Mutating an antibody Fv against toluene monooxygenase

The target is toluene monooxygenase from Pseudomonadota, or a part of it: MALFPIIGRFEGDFVPHLCPVDTDDTMPVIAEKVAVHSVARRVPPNPDAQGYEVLVDGEVIAEDRTLGELNLAPLYWVDVRWKRA

The starting antibody Fv, with its heavy chain (HC) and light chain (LC) each numbered sequentially: VH: QVQLQQSGPGLVKPSQTLSLTCGISGDPPPNSFLILNWLRQSPSRGLEWLGRTYINSNGQNDYAVSMKSRITINPDTSRNQFSLQLNSVTPEDTAVYYCARLEFSEEGEDMFVFDVWGRGTLVTVSS VL: QSVLTQPPSASGTPGQRVTISCSGSSSNSGRQLINWYQQVPGKPPKLLIYYDGTRSSGVSDRFSGSKSGTSASLAISGLQSEDEADYYCEAFDPRTRTWVFGGGTKLTVL

Backbone model:
Amino acid sequence: MALFPIIGRFEGDFVPHLCPVDTDDTMPVIAEKVAVHSVARRVPPNPDAQGYEVLVDGEVIAEDRTLGELNLAPLYWVDVRWKRA
Amino acid sequence: QVQLQQSGPGLVKPSQTLSLTCGISGDPPPNSFLILNWLRQSPSRGLEWLGRTYINSNGQNDYAVSMKSRITINPDTSRNQFSLQLNSVTPEDTAVYYCARLEFSEEGEDMFVFDVWGRGTLVTVSS
Amino acid sequence: QSVLTQPPSASGTPGQRVTISCSGSSSNSGRQLINWYQQVPGKPPKLLIYYDGTRSSGVSDRFSGSKSGTSASLAISGLQSEDEADYYCEAFDPRTRTWVFGGGTKLTVL
């Protein structure tokens, strides 16, 4: 497990964040680490959502994947949004 | 409040190695990291980003493509500092060199902008 | 890859409004954000405006930033003599994960 820097932006927020994450983090953990800076701040909560999705290069990443498995460069751009039904 | 303090020689001969050090003072919050950068400024090239290192992270250093073959940035966490080495310098490397960090916002948001800068070091490359 | 183009100089008299342009930002799904720095001679750059239009802490509301398409502007209203400085735009290119700066604009207050 190792600290790793990403740039995370939650859909609807205009502020991207420099997020410390861990190479062992799964996508739901990554999503929470990004969302905490945006939801209930610049992005309204969504009580109907079934959680979050993580996107890299426009593609949704499977929830059981870890950050380390993606082999991202440091400061890679990662998008997060409410999961779509 | 993080502060950056630069040191290093101001005159380097062509073909030698330019070496600068930037000291870091002030404590960042726990579970945070620092992304520390070197930049330079000359009348002919303006302001250029050279590269960065990641403190307290398993990230690799990143360098500008134009500098990649000649540049090394070394963190030294035991001394709270980081260094720049630029090999095989020419007079075109004459510039004011800055260390700078990505901003950590008091609103609890980490932002990737340069808001903390060292004072700058003029390095002249001349015979 | 991105090149940011600024006029090399700008001028105004005290009390006027001056704008400084920054053009040539590449479009990348709204991810290339423009930051602005002020540099007083003999000092390092100081962050003024980030993410296209947000003022840094302690920066006067006389400074504002805006962006339209691939062009960004820094506006200074109520021009004062201490605004005489060099101004740089800057962008992070998320494809290469590098920073690119404009050539700078020297603002003279007449």

Nothing here is measured in a laboratory: the structures are computed, and each effect is judged from the predicted interface.

In the first trial, F to N at HC position 112, in CDR-H3, makes predicted binding no different. The phenylalanine rests against target I7, whereas the smaller, polar asparagine only grazes it, and LC R31 comes close to the like charge of target R9. The ring appears dispensable, but the starting sequence remains the working design.

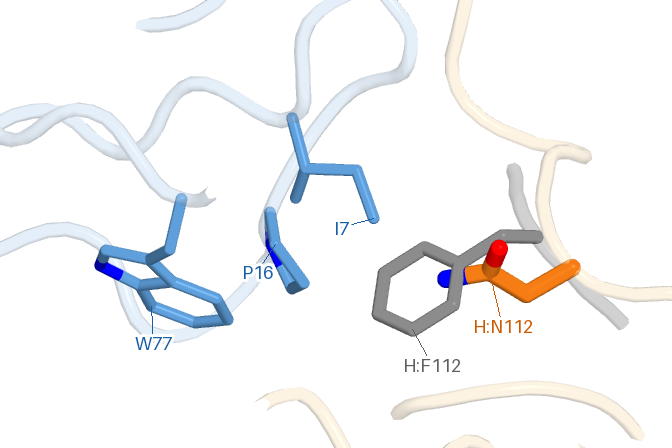
F to N at HC position 112, with the old side chain in gray, the new one in orange and target I7, P16 and W77 in blue. Only one of the repeated predictions is pictured each time, with dashes for its possible hydrogen bonds; some don't hold up in repeat predictions, and the text doesn't count them.

The thing to know about L to Q at HC position 102, in CDR-H3, is that it weakens the modelled interaction. The leucine makes only light contact with target L18. The variant cannot be placed reliably on the target, so a penalty for putting an amide in nonpolar surroundings is only a guess.

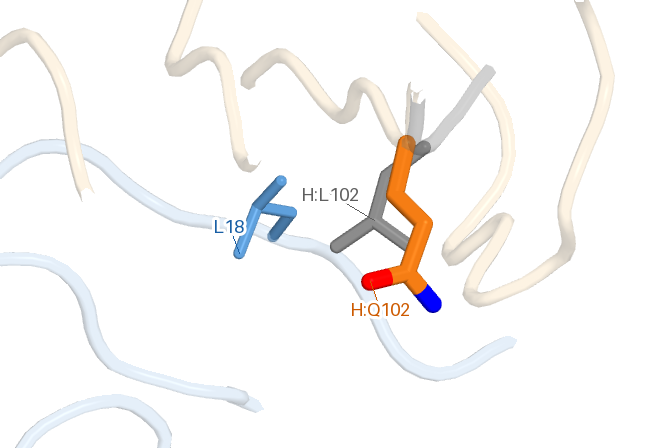
L to Q at HC position 102 near target L18, with the variant laid onto the earlier design's pose.

In the computational screen, F to R at LC position 92, in CDR-L3, is predicted to weaken binding greatly. The phenylalanine lies against target I7, and the arginine variant has no dependable pose. An isoleucine side chain offers nothing to a charged group, which plausibly makes this a poor site for arginine.

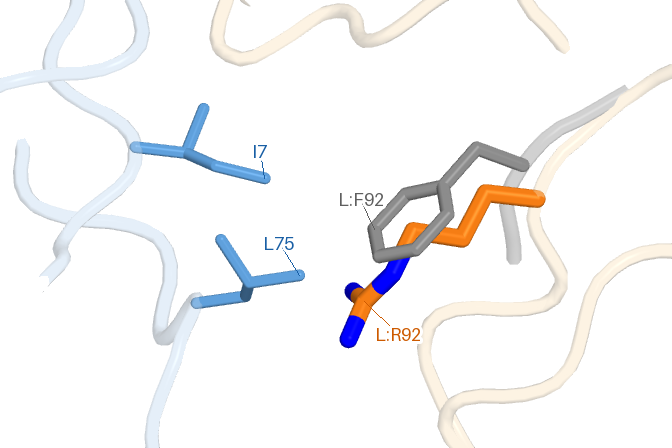
F to R at LC position 92 near target I7 and L75, with the variant laid onto the earlier design's pose.

D to M at HC position 110, in CDR-H3, probably makes no difference to binding, as modelled. The aspartate sits against target L18 and shares a backbone-to-backbone hydrogen bond with it. Methionine merely brushes L18, so its hydrophobic length buys no extra packing, and the mutation is not kept.

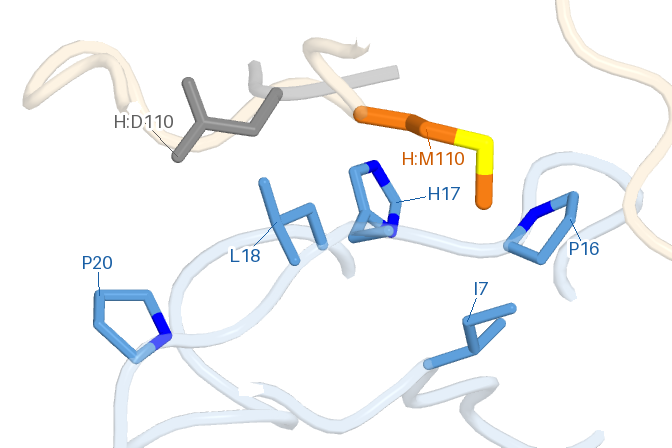
D to M at HC position 110, with target I7, P16, H17, L18 and P20.

Combining G to K at HC position 59, in CDR-H2, with F to L at LC position 92 makes predicted binding weaker. The glycine scarcely reaches target P74 and the phenylalanine meets target I7, but the variant's pose is too uncertain for comparison. Either the added charge or the missing ring could be responsible, and both mutations are dropped.

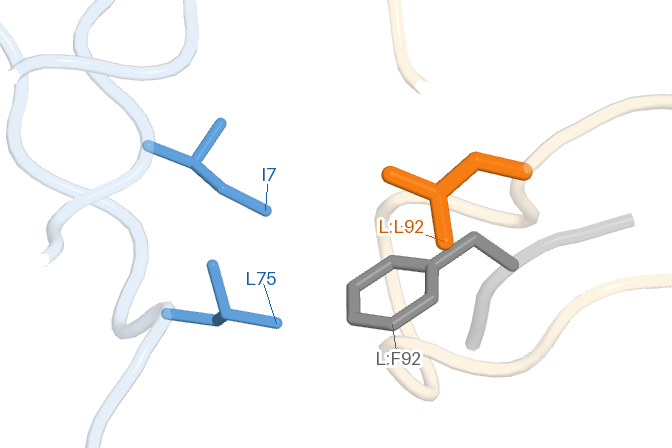
F to L at LC position 92, with target I7 and L75.

Taken together, G to L at HC position 59 and E to S at HC position 106, in CDR-H3, strengthen the modelled interaction. Where glycine hardly touches the target, leucine settles against target F4, P5 and P74, nonpolar rings that suit an aliphatic side chain. Position 106 has no lasting target contact before or after. Elsewhere, the backbone of LC G30 gains a hydrogen bond to target R9. The trial does not separate the two mutations, and both enter the working design.

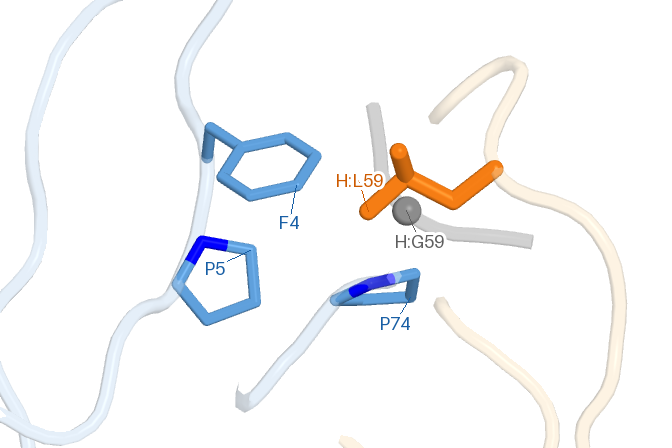
G to L at HC position 59, with target F4, P5 and P74.

The pair L to Y at LC position 33, in CDR-L1, and R to Y at LC position 97, in CDR-L3, is predicted to weaken binding. At 33, tyrosine keeps the leucine's contact with target P16, adds F14 and W77, and hydrogen bonds to R9 and the F14 backbone. At 97, tyrosine still meets target A73 and Y76 and adds L75, but lacks the arginine's hydrogen bond to the P74 backbone. LC P94 also leaves target W77. These losses may outweigh the new contacts, though neither mutation can be blamed alone.

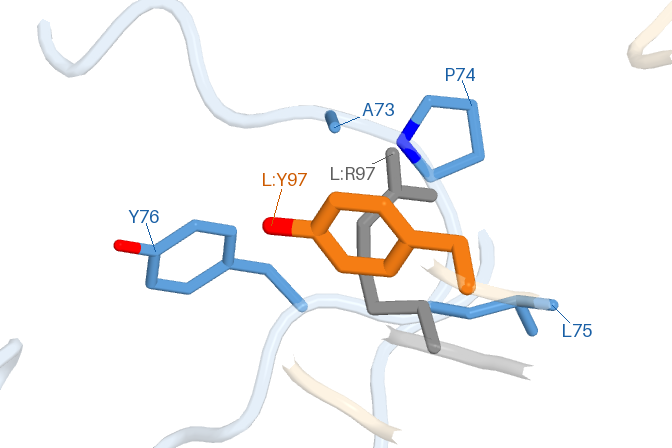
R to Y at LC position 97, with target A73, P74, L75 and Y76.

Y to I at HC position 54 with L to M at HC position 59, both in CDR-H2, probably impairs binding, by the prediction. Isoleucine retains the tyrosine's contact with target P74 but not P5, and methionine has no consistent contact where leucine covered F4, P5 and P74. HC L102 also parts from target L18. Thinner nonpolar packing is a likely cause, and the pair is set aside.

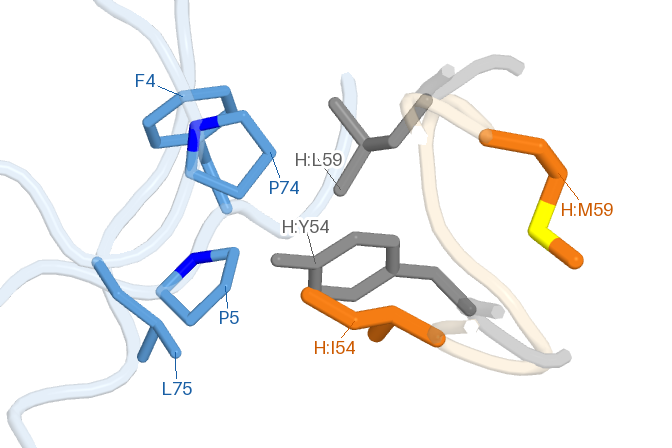
Y to I at HC position 54 and L to M at HC position 59, with target F4, P5, P74 and L75.

G to Y at HC position 108, in CDR-H3, makes computed binding no different. Neither residue engages the target steadily, so the ring seems to have nothing to work with. HC L102 loses contact with target L18 at no evident cost, and glycine stays.

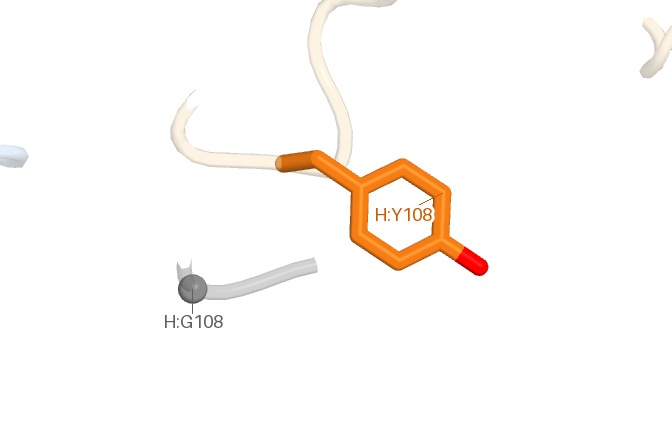
G to Y at HC position 108, with the old binder laid onto the new pose and no target residue close enough to draw.

I to V at HC position 35, in CDR-H1, leaves the modelled interaction much as it is. Isoleucine only skims target P5 and L75, so little is presumably lost when the shorter valine falls out of reach. HC F104 and F112 also come away from target L18. The mutation is not kept.

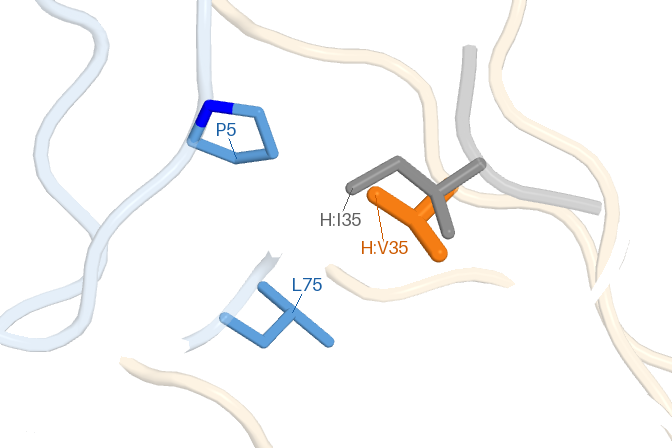
I to V at HC position 35, with target P5 and L75.

In the screen, D to S at HC position 110 is predicted to strengthen binding. In the working design, the aspartate lies against target H17 and H37 and hydrogen bonds to H37. Serine just grazes P16, H17 and L18, while HC I35 gains contact with target L18. Since methionine brought no gain earlier, small size may matter more than removing the charge, perhaps by letting neighbors settle closer. Serine joins the working design.

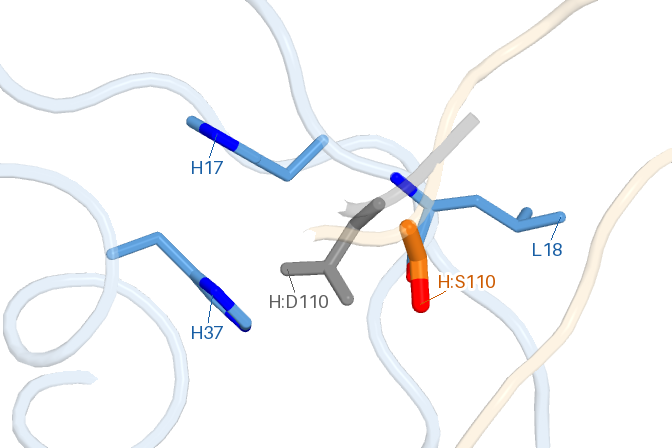
D to S at HC position 110, with target H17, L18 and H37.

F to W at HC position 33, in CDR-H1, probably impairs binding, as computed. Tryptophan adds target F4 to the phenylalanine's contacts with L3 and P5, but the binder shifts. HC I35 leaves target L18, LC R31 leaves target W77, and LC G30 loses its hydrogen bond to target R9. The larger ring seems to fit only at the expense of other contacts.

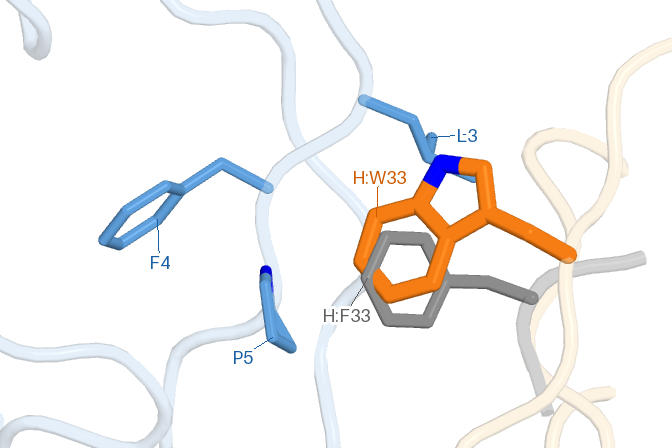
F to W at HC position 33, with target L3, F4 and P5.

On its own, L to M at HC position 59 makes predicted binding weaker. Both side chains cover target F4, P5 and P74, so the local contacts do not explain the result, although HC I35 loses touch with target L18. Leucine stays.

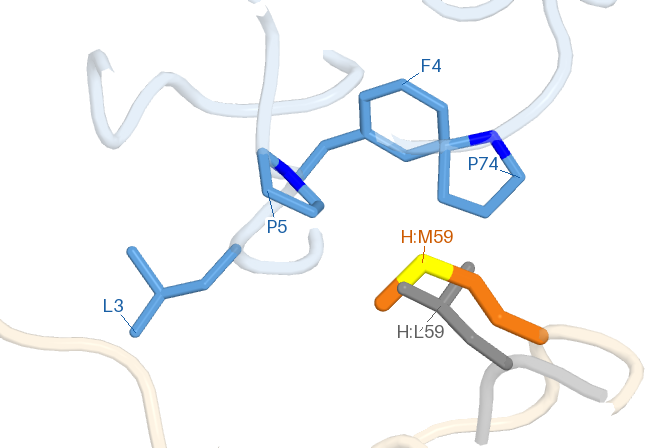
L to M at HC position 59, with target L3, F4, P5 and P74.

The thing to know about R to Y at LC position 31, in CDR-L1, is that it greatly weakens the modelled interaction. Arginine rests on target W77 and forms a salt bridge with D79, whereas the neutral tyrosine lies against F14 and V15. The binder moves, and despite some new CDR-H3 contacts, HC F33, I35 and R52 lose target L3, L18 and L75 respectively. The arginine may therefore help orient the whole Fv.

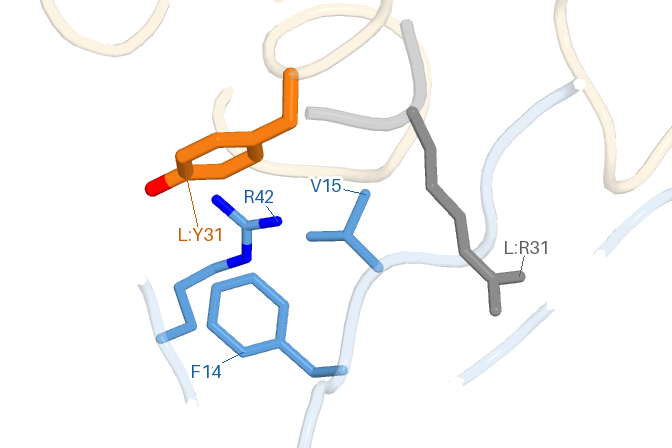
R to Y at LC position 31 near target F14, V15 and R42, with the old binder laid onto the new pose.

Tried on the present working design, F to N at HC position 112 is predicted to strengthen binding greatly. Asparagine now sits against target I7, as the phenylalanine does. HC F104 gains target L3 and F4, and LC L33 gains target V15. In exchange, HC I35 and Y54 give up target L18 and P5, and HC E109 loses its salt bridge to target R42. The smaller residue may let CDR-H3 reseat. The same mutation was neutral at the start, so its benefit appears to depend on the changes made since. It is carried forward.

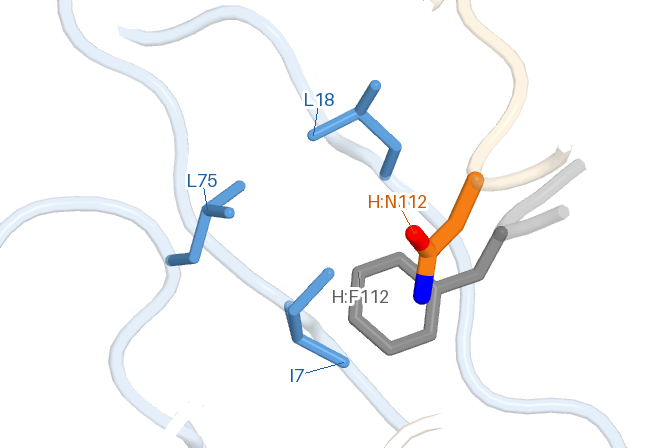
F to N at HC position 112, with target I7, L18 and L75.

In this new setting, L to M at HC position 59 probably makes no difference to binding, as modelled. Methionine again matches leucine's contacts with target F4, P5 and P74, while LC D52 loses its packing against target R42. Tolerance of methionine seems to depend on the rest of the interface, and leucine is retained.

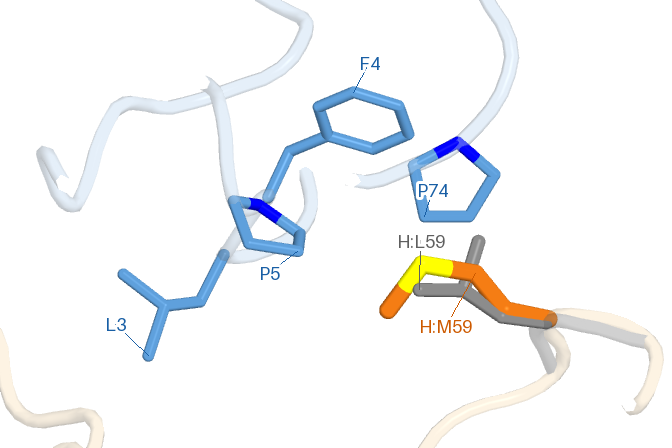
L to M at HC position 59, with target L3, F4, P5 and P74.

R to P at LC position 97 makes predicted binding far weaker. Arginine stretches along target A73, L75 and Y76 and hydrogen bonds to the P74 backbone. Proline, short and unable to donate a hydrogen bond, reaches only A73. HC F104 also loses target L3 and F4, and new polar contacts from HC E109 and S110 apparently do not compensate.

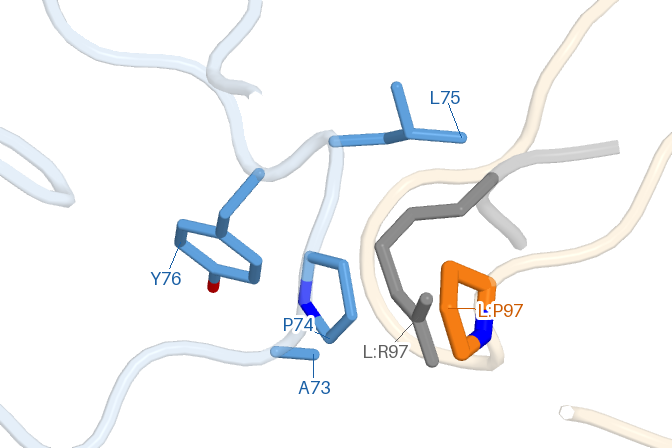
R to P at LC position 97, with target A73, P74, L75 and Y76.

F to P at HC position 33 greatly weakens the computed interaction. Proline keeps the phenylalanine's contact with target L3 but not P5. HC F104 again leaves target L3 and F4, and LC G30 loses its bond to target R9. With tryptophan also disfavored, phenylalanine seems to have the size this site suits, though proline may also distort the loop.

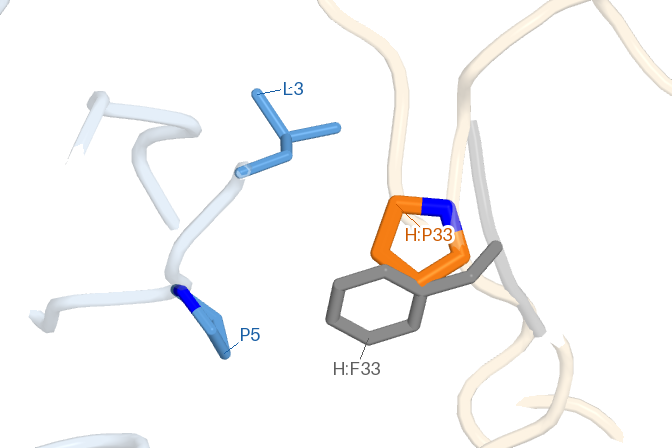
F to P at HC position 33, with target L3 and P5.

The best design carries four HC mutations: G to L at position 59, E to S at 106, D to S at 110 and F to N at 112. It is predicted to bind far more strongly than the start, with a confidently modelled interface. Its sequence is: VH: QVQLQQSGPGLVKPSQTLSLTCGISGDPPPNSFLILNWLRQSPSRGLEWLGRTYINSNLQNDYAVSMKSRITINPDTSRNQFSLQLNSVTPEDTAVYYCARLEFSSEGESMNVFDVWGRGTLVTVSS VL: QSVLTQPPSASGTPGQRVTISCSGSSSNSGRQLINWYQQVPGKPPKLLIYYDGTRSSGVSDRFSGSKSGTSASLAISGLQSEDEADYYCEAFDPRTRTWVFGGGTKLTVL

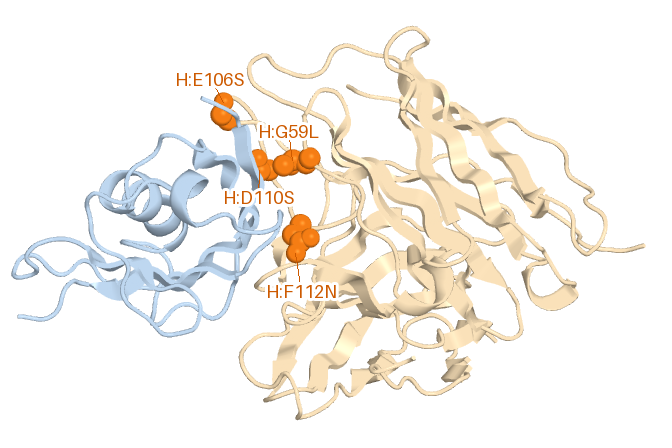
The whole final complex, with the target in pale blue, the binder in pale orange and the side chains that differ from the start as orange spheres.

Against this target, the predictions favor well-sized nonpolar side chains over L3, F4, P5, L18 and P74: phenylalanine at HC 33 and 104, and leucine at HC 59 and 102. They also favor phenylalanine at LC 92 against target I7 and L75, arginine at LC 31 on target W77, and arginine at LC 97 to reach the target P74 backbone. Smaller polar residues do best at HC 110 and 112, the latter only alongside the other retained mutations. The changes to avoid are glutamine at HC 102, a positive charge at LC 92, tryptophan or proline at HC 33, and loss of either arginine. Extra local contacts are no promise of stronger predicted binding when they unsettle the rest of the interface.